Refitting a nanobody to a charged helical surface on spermidine N1-acetyltransferase

The target was spermidine N1-acetyltransferase from Gammaproteobacteria, an enzyme that transfers an acetyl group to the polyamine spermidine; the chain used here may be one domain of it. The binder was a nanobody, a single antibody domain that grips mainly with three loops, CDR1, CDR2 and CDR3. Every structure and every outcome below was computed, not measured, so whether any of these designs really binds is unknown.

Target sequence: MSYSEIESLIKAEQMRQKKSFIDTDDIDKYIFKIKSNAEFITHYTSGQCAGFIAFYCNEPTKKIAFITLVLLAPEFRGKGLASNLINYVIEHCKKNKFEKCSLEVRKDNLSAIKLYEKHGFKIKQDCDAKLLMSISF

Starting nanobody: EVQLVESGGGLVQPGGSLRLSCAASGRTSSILVMGWFRQAPGQEREFVALIILINGITDYSDSAKGRFTISRDNAKNTVYLQMNSLKPEDTGVYFCAASLNIRSSESYWGQGTQVTVSS

Predicted starting complex, target first:
Amino acid sequence: MSYSEIESLIKAEQMRQKKSFIDTDDIDKYIFKIKSNAEFITHYTSGQCAGFIAFYCNEPTKKIAFITLVLLAPEFRGKGLASNLINYVIEHCKKNKFEKCSLEVRKDNLSAIKLYEKHGFKIKQDCDAKLLMSISF
Amino acid sequence: EVQLVESGGGLVQPGGSLRLSCAASGRTSSILVMGWFRQAPGQEREFVALIILINGITDYSDSAKGRFTISRDNAKNTVYLQMNSLKPEDTGVYFCAASLNIRSSESYWGQGTQVTVSS
Repeated sequence: MSYSEIESLIKAEQMRQKKSFIDTDDIDKYIFKIKSNAEFITHYTSGQCAGFIAFYCNEPTKKIAFITLVLLAPEFRGKGLASNLINYVIEHCKKNKFEKCSLEVRKDNLSAIKLYEKHGFKIKQDCDAKLLMSISF
Repeated sequence: EVQLVESGGGLVQPGGSLRLSCAASGRTSSILVMGWFRQAPGQEREFVALIILINGITDYSDSAKGRFTISRDNAKNTVYLQMNSLKPEDTGVYFCAASLNIRSSESYWGQGTQVTVSS
């Protein structure tokens, strides 16, 4: 897994969207946190990192896994890649006997919300700008 | 530290073309992403295009798609913005930006180059 390609995708999207992507004053601290604590599944197309999913799945009680970031390079969006990545995480959670998987998504990201609902995630909490969505196993 | 120097701006007629360059110097091996922003008078800087240096992945604003092309020459630590089919609304100061892999919460910026599209 190439962390420099992952870091590059994150920083490119943060450059494009600023706080609309990740609401932080310190993107390097966020990247350090996920590199240190999250698990990653990366998809490559023709030798390029086309996208990845980062998730926390090391909680000792195995109650709740958490998807912290799903990010695709712009040219690979809308081609089913995100569905594949989400499905890998779901199967990983089932194999490791987690009870549920949760995520947060911006309310205005309608395509992502629809994608998560397709995979069985349900809206559990409605905050100002974000939704908490979960799937139970 | 990284320094960014833009060049290639100028006056051009609607429908014309310009090619901007951004040369990076200093700690250039730390640069992950380079991009272009523009700013019209009284407006906020707006994203135009970016390129990831390690693998060449690009992204464009809606206004740039189909008319502008960002490219790189890693050997010269330089990125280019080829601007075709220019319109008066493309007028502004174009800034090069870089995001690094070292600890920094700020992007690095050049001083800008003026692009004016006018008959």

Residues are numbered sequentially along each chain as shown, not by an antibody scheme.

The site posed a mixed chemical problem. Much of it was helical, with a greasy strip formed by the target's Leu9, Ala12 and Met15. Around that strip lay charge: Glu5, Glu7 and Glu13 were acidic, Lys11 and Arg16 basic, and Asp26 and Asp28 added more acid at one edge. A binder therefore had to bury oily side chains on the strip while answering the charges beside it. In the starting model, the nanobody's Val33, Leu50 and Ile52 covered the strip, Asp59 formed a salt bridge with the target's Arg16, and backbone groups of Tyr60, Leu100 and Ser104 hydrogen-bonded to the target's Arg16, Lys11 and Asp28. Each variant below was built on the incumbent, the best design so far. For each one, try to guess the result from the change and the old contacts before reading on.

Variant 1. The change was I102T, in CDR3. The nanobody's Ile102 made only light contact with the target's Lys11 and Asp28. The I102T variant, modelled in complex with the target, was seemingly a stronger binder than the starting design, and it became the incumbent. Thr102 grazed the same two residues, so the contacts did not explain the gain. A plausible reason is that a polar side chain is more at ease than an oily one beside two charged residues.

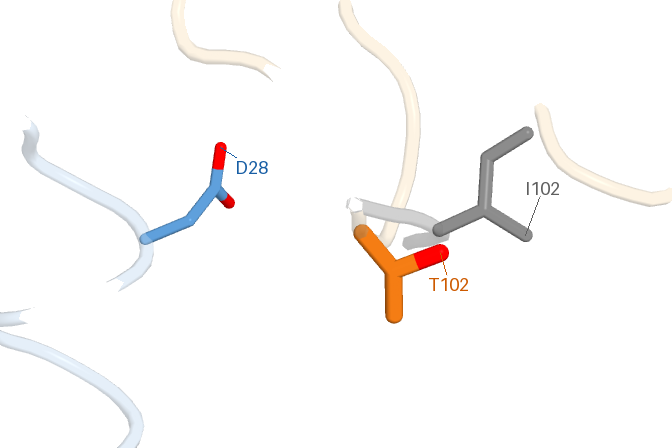
I102T in CDR3, near the target's Asp28, with the old side chain in gray, the new one in orange and the target's residues in blue. Here and below, any dashes link polar atoms that lie close in one sampled model; some don't hold up in repeat predictions, and the text doesn't count them.

Variant 2. The change was L32H, in CDR1. Leu32 lay against the target's Glu7. The predicted classification of L32H was strongly affinity-reducing, and the incumbent stayed. The model gave no reliable placement for His32, so its contacts could not be read. Histidine can be a reasonable neighbor for an acidic residue, so charge offers no obvious explanation, and the cause remains open.

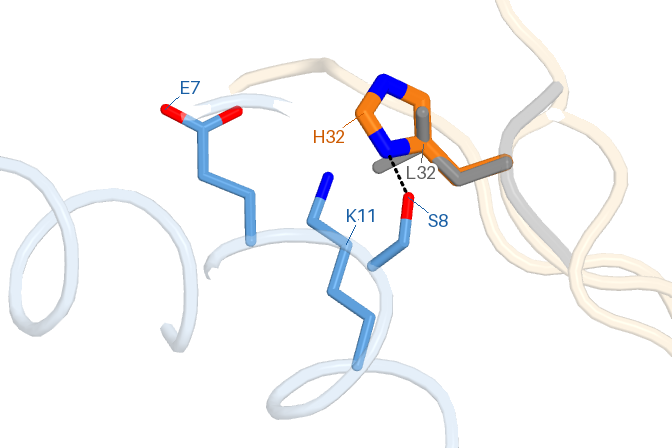
L32H in CDR1, with the target's Glu7, Ser8 and Lys11.

Variant 3. The change was L50Y, in CDR2. Leu50 sat on the target's Ala12 and Met15, part of the greasy strip. The binder carrying L50Y was predicted to outperform the incumbent, and it took that place. Tyr50 still covered the target's Ala12, but it now also lay against Glu13 and Arg16 and formed a hydrogen bond to Glu13. Leu32 and Val33 each gained contact with the target's Ser8. Tyrosine probably helped because it pairs a broad aromatic ring with a polar hydroxyl, which suits a place where oily and charged residues meet.

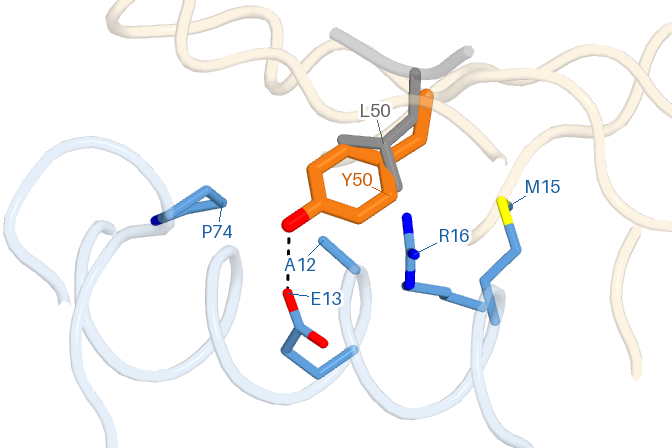
L50Y in CDR2, with the target's Ala12, Glu13, Met15, Arg16 and Pro74.

Variant 4. The change was I54Y, also in CDR2. Ile54 rested on the target's Ser4 and Glu5. Modelled in complex with the target, the I54Y variant was seemingly a much weaker binder, so the incumbent was kept. Tyr54 held on to Glu5 and reached Ser8 but left Ser4, and the hydrogen bond from the nanobody's Tyr50 to the target's Glu13 disappeared. The larger aromatic ring may have disturbed its surroundings, at the expense of a useful contact elsewhere.

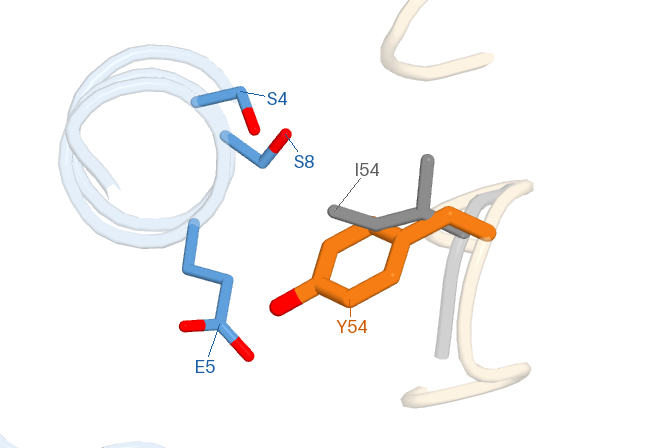
I54Y in CDR2, with the target's Ser4, Glu5 and Ser8.

Variant 5. Three CDR3 changes came together: S99M + T102I + S105K. Ser99 lay against the target's Lys11, and Thr102 touched Lys11 and Asp28 lightly. Ser105 was busier: its side chain hydrogen-bonded to Asp26 and to the backbone of Asp25 and Ile27, while its own backbone hydrogen-bonded to Asp28. The set was classed, in prediction, as strongly affinity-reducing, and the incumbent stood. Met99 added contact with the target's Met15 and Ile102 grazed the same residues as before, but Lys105 kept only a light touch on Asp28. Tyr50 also lost its hydrogen bond to Glu13. The lost hydrogen bonds are a likely part of the cause, though the three changes cannot be separated.

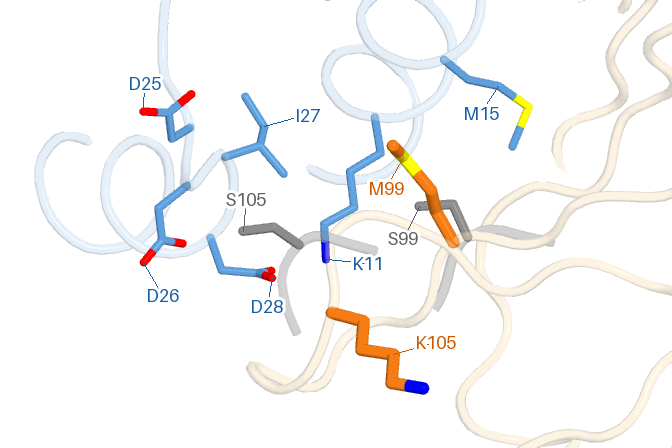
S99M and S105K in CDR3, with the target's Lys11, Met15, Asp25, Asp26, Ile27 and Asp28.

Variant 6. The change was S99R alone. Ser99, as before, lay against the target's Lys11. With S99R, the binder was predicted to fall far short of the incumbent, which was retained. Arg99 had no trustworthy position in the model. The likely problem is charge, since the change set a positive side chain where its neighbor on the target, Lys11, was already positive.

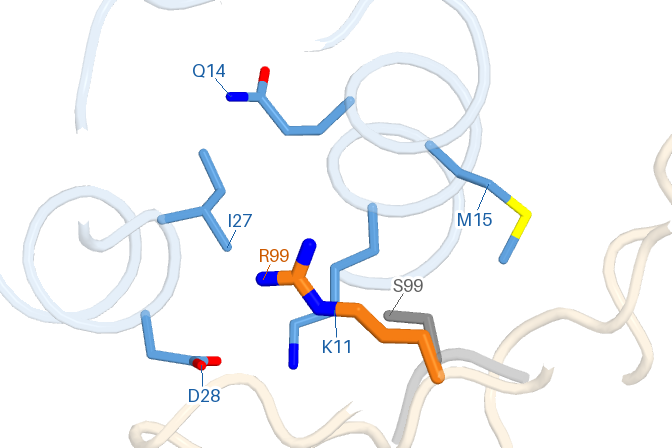
S99R in CDR3, laid onto the earlier design's pose, with the target's Lys11, Gln14, Met15, Ile27 and Asp28.

Variant 7. The change was N55L, in CDR2. Asn55 made slight contact with the target's Glu5 and Gln48. The N55L variant was seemingly a weaker binder in the modelled complex, by a clear but not drastic margin, and the incumbent stayed. Leu55 in fact made fuller contact, resting on the target's Glu5 and Leu9. Meanwhile Val33 lost its contact with Ser8, and Tyr50 its hydrogen bond to Glu13. The new oily contact probably did not repay those losses.

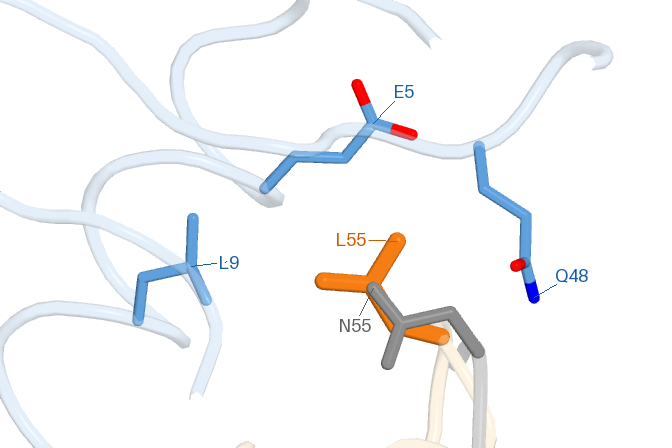
N55L in CDR2, with the target's Glu5, Leu9 and Gln48.

Variant 8. The change was V33I, in CDR1, which adds a single carbon. Val33 sat centrally, against the target's Ser8, Lys11, Ala12 and Met15. The predicted classification was strongly affinity-reducing, and the incumbent was unchanged. Ile33 could not be placed with confidence. Since isoleucine is as oily as valine, its extra bulk is the likelier trouble, which would suggest a snug fit.

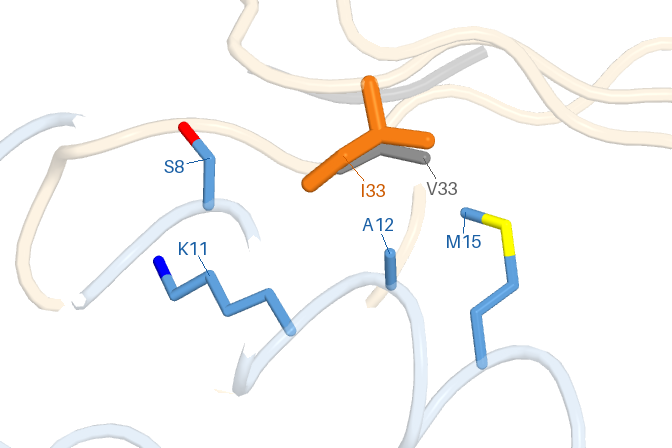
V33I in CDR1, with the target's Ser8, Lys11, Ala12 and Met15.

Variant 9. The changes were V33Q + N55T + S105T, one in each CDR. Val33 had its four central contacts, Asn55 grazed the target's Glu5 and Gln48, and Ser105 held its hydrogen bonds to the stretch from Asp25 to Asp28. This binder was predicted to underperform the incumbent by a wide margin, and it was not carried forward. None of the three new residues had a dependable position. Placing polar glutamine against the greasy strip is a probable cost, but the trial did not isolate it.

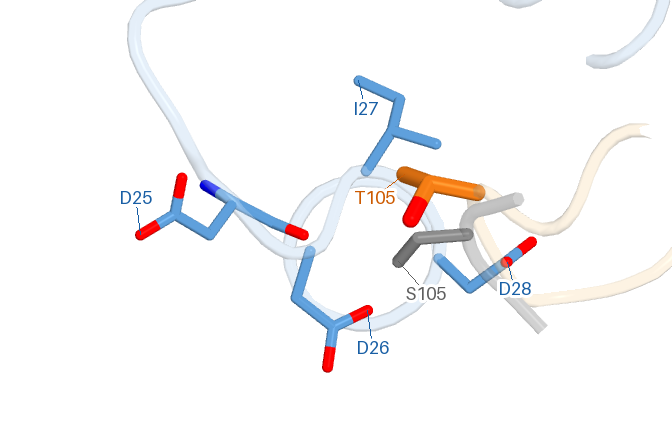
S105T in CDR3, laid onto the earlier design's pose, with the target's Asp25, Asp26, Ile27 and Asp28.

Variant 10. The changes were L32I + S99I + T102S. Leu32 lay against the target's Glu7 and Ser8, Ser99 against Lys11, and Thr102 lightly touched Lys11 and Asp28. In the modelled complex the variant was seemingly a weaker binder, though not drastically so, and the incumbent remained. Ile32 made only light contact with Glu7, Ser8 and Lys11. Ile99 gained the target's Met15, and Ser102 touched what Thr102 had. Val33 lost Lys11 and Met15, and Ile54 lost Ser4. The thinner contact from CDR1 fits the result, but no single change can be blamed.

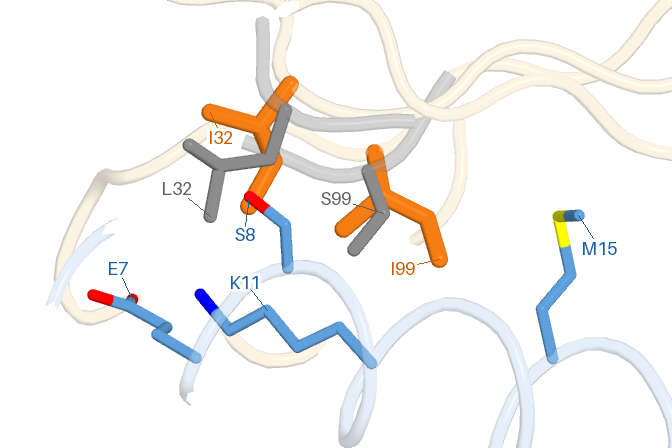
L32I in CDR1 and S99I in CDR3, with the target's Glu7, Ser8, Lys11 and Met15.

Variant 11. The changes were V33D + I54L + A97D. Val33 covered the target's Ser8, Lys11, Ala12 and Met15, Ile54 rested on Ser4 and Glu5, and Ala97 brushed Met15. The predicted classification was strongly affinity-reducing, so the incumbent was kept. No reliable contacts were available for the new residues. Two of the changes put a negative charge next to the target's oily Met15, a likely penalty, although the share of each change is unknown.

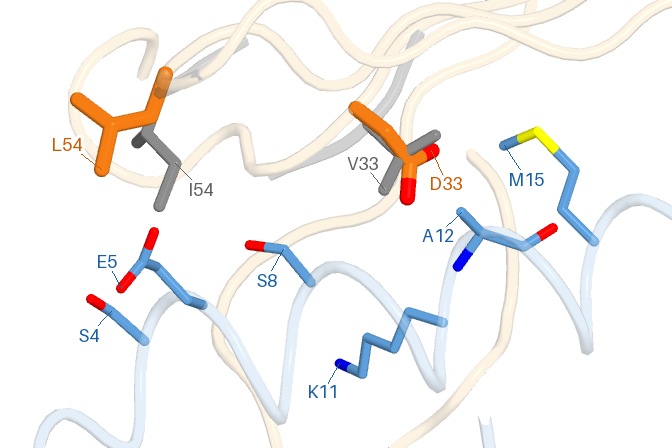
V33D in CDR1 and I54L in CDR2, laid onto the earlier design's pose, with the target's Ser4, Glu5, Ser8, Lys11, Ala12 and Met15.

Variant 12. The changes were V33I + A98S + S105N. Val33 and Ser105 had the contacts already described, and Ala98 only skimmed the target's Met15. The binder with this set was predicted to do far worse than the incumbent, which stayed. Again the new side chains could not be placed with confidence. V33I had already looked just as harmful by itself, so it may account for much of the loss; the other two changes remain unjudged.

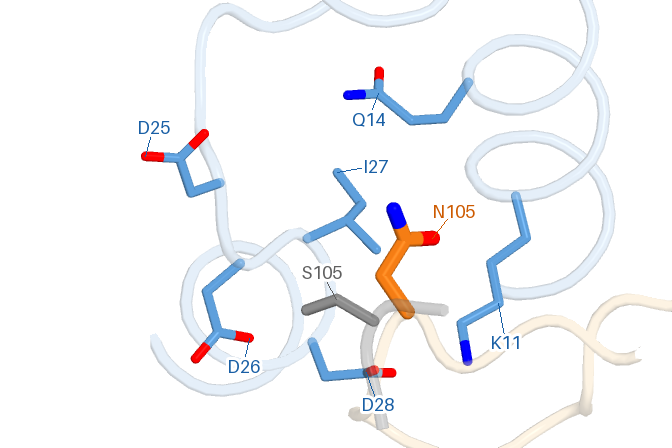
S105N in CDR3, laid onto the earlier design's pose, with the target's Lys11, Gln14, Asp25, Asp26, Ile27 and Asp28.

Variant 13. The changes were I54M + L100F + R103L. Ile54 lay on the target's Ser4 and Glu5, the backbone of Leu100 hydrogen-bonded to Lys11, and Arg103 lightly touched Asp28. As modelled, the variant was seemingly a far weaker binder, and the incumbent held. Met54 kept both contacts and Phe100 kept the backbone hydrogen bond, while Leu103 had no steady contact. Two hydrogen bonds vanished: Tyr50 to the target's Glu13, and the backbone of Ser105 to Asp28. Their loss probably contributed, whichever change caused it.

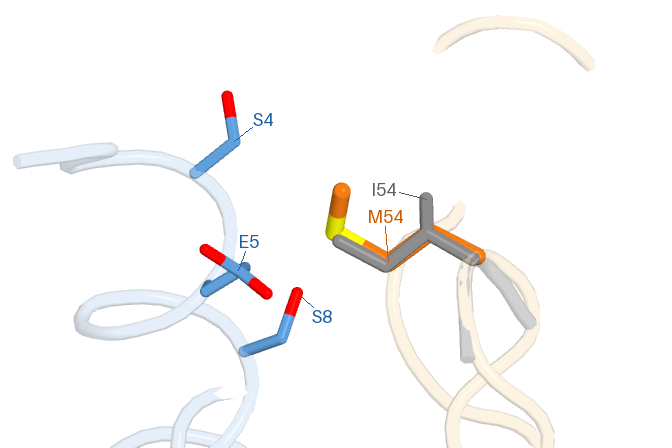
I54M in CDR2, with the target's Ser4, Glu5 and Ser8.

Variant 14. The change was D59P, in CDR2. Asp59 formed a salt bridge with the target's Arg16 and lay against Pro74, despite having the like-charged Glu13 close by. D59P was classed, in prediction, as strongly affinity-reducing, and the incumbent was retained. Pro59 had no reliable pose. Proline carries no charge and so cannot replace the salt bridge, which is the most likely reason for the loss.

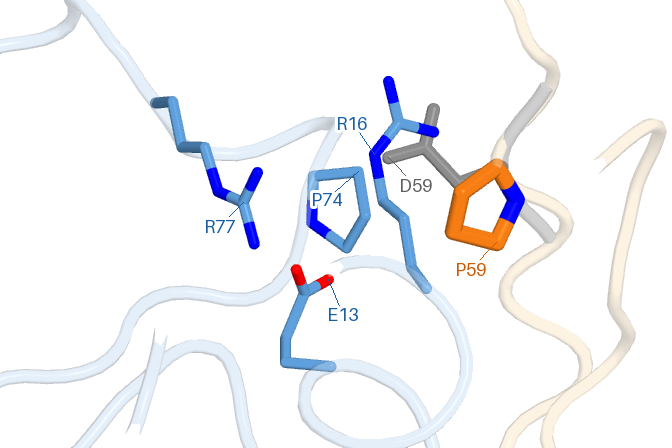
D59P in CDR2, laid onto the earlier design's pose, with the target's Glu13, Arg16, Pro74 and Arg77.

Variant 15. The change was S99W, in CDR3. Ser99 lay against the target's Lys11. Carrying S99W, the binder was predicted to trail the incumbent badly, and the incumbent stayed. The position of Trp99 was not dependable. Tryptophan is the largest side chain, and its rigid bulk was perhaps too much for a place that had held a small serine.

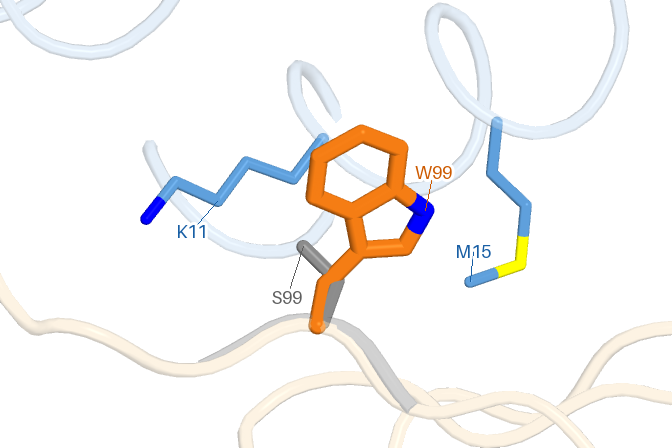
S99W in CDR3, with the target's Lys11 and Met15.

Variant 16. The changes were Y50L + I54A + N101G. Tyr50 touched the target's Ala12, Glu13 and Arg16 and hydrogen-bonded to Glu13, Ile54 rested on Ser4 and Glu5, and Asn101 grazed Glu7 and Lys11. The modelled complex made this variant seemingly a much weaker binder, and the incumbent was kept. Leu50 went back to Ala12 and Met15, Ala54 had no steady contact, and Gly101 added a light touch on Asp28. Asp59 gained contact with Arg16, but Leu32 lost Ser8 and the backbone of Tyr60 lost its hydrogen bond to Arg16. The small alanine and the missing tyrosine hydroxyl both plausibly cost binding, in unknown proportion.

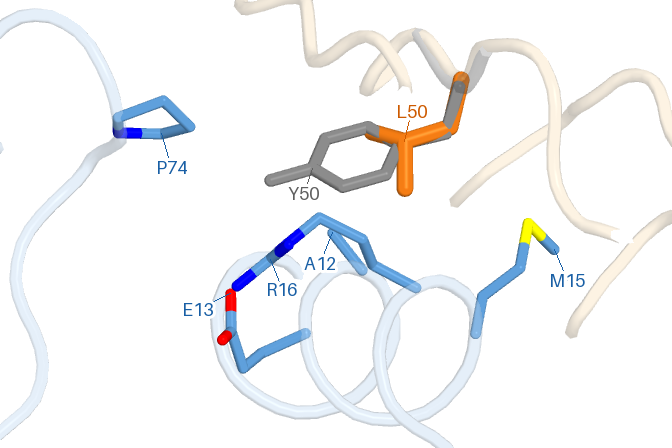
Y50L in CDR2, with the target's Ala12, Glu13, Met15, Arg16 and Pro74.

Variant 17. The changes were S99M + R103G + S107Q, all in CDR3. Ser99 lay against the target's Lys11, Arg103 lightly touched Asp28, and Ser107 grazed Met15. The predicted classification was affinity-enhancing, and this variant became the incumbent. Met99 covered both Lys11 and Met15, Gly103 kept the light touch on Asp28, and Gln107 lay against Met15 and hydrogen-bonded to Lys18. Ile57 also gained the target's Ala73, and the backbone of Asn101 a hydrogen bond to Lys11. Longer side chains at 99 and 107 probably helped by reaching more of the target, but the three changes were never tested apart.

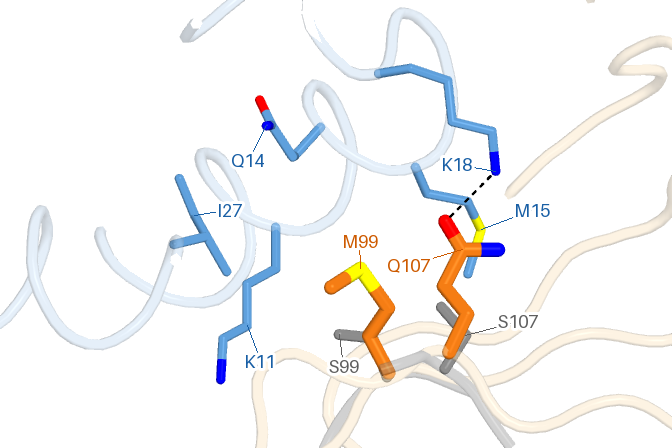
S99M and S107Q in CDR3, with the target's Lys11, Gln14, Met15, Lys18 and Ile27.

The best design overall was therefore the starting nanobody with L50Y + S99M + I102T + R103G + S107Q. It was predicted to bind far more strongly than the start, and its modelled interface was a confident one.

Final nanobody: EVQLVESGGGLVQPGGSLRLSCAASGRTSSILVMGWFRQAPGQEREFVAYIILINGITDYSDSAKGRFTISRDNAKNTVYLQMNSLKPEDTGVYFCAAMLNTGSSEQYWGQGTQVTVSS

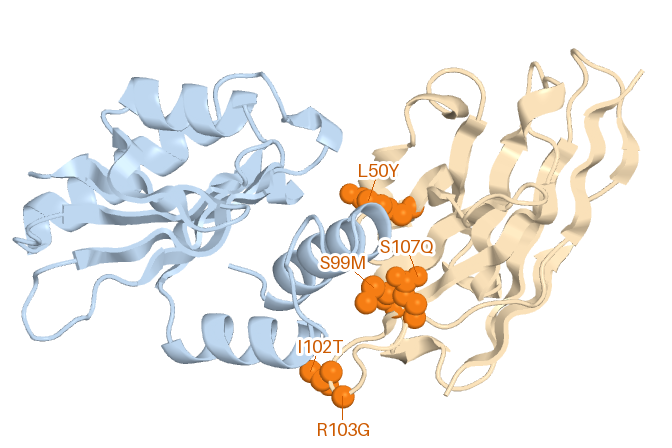
The whole final complex, with the target in pale blue, the binder in pale orange, and the side chains that differ from the start as orange spheres.

What does this target want from a binder? The predictions favor a compact, oily center with polar and charged groups placed around it. At position 33 they favor valine: isoleucine alone was predicted to be far worse, and glutamine and aspartate appeared only in sets that failed. At position 50 they favor tyrosine, which can cover Ala12 and also hydrogen-bond to Glu13. Position 54 seems best left as isoleucine. Tyrosine failed there alone, while leucine, methionine and alanine failed only in company, so the case against those three is weaker.

Asp59 is worth keeping for its salt bridge with the target's Arg16. Leu32 also looks worth keeping, since histidine alone did badly, though isoleucine was tried only in a set. At position 55, asparagine was favored over leucine, a reminder that more oily contact is not always better.

In CDR3, position 99 faces Lys11 and Met15. Arginine and tryptophan each failed there alone, while methionine appeared in one set that failed and one that succeeded, so it is promising but unproven. Threonine was favored over isoleucine at 102. Ser105 makes several hydrogen bonds near Asp26 and Asp28, and every set that replaced it failed, though never with that change isolated. Glutamine at 107 offers a hydrogen bond to Lys18, and glycine at 103 is at least compatible with a good design, but both arrived together with S99M. The predictions warn most clearly against extra bulk at 33, positive charge beside Lys11, and any change that gives up the bonds to Glu13 or Arg16.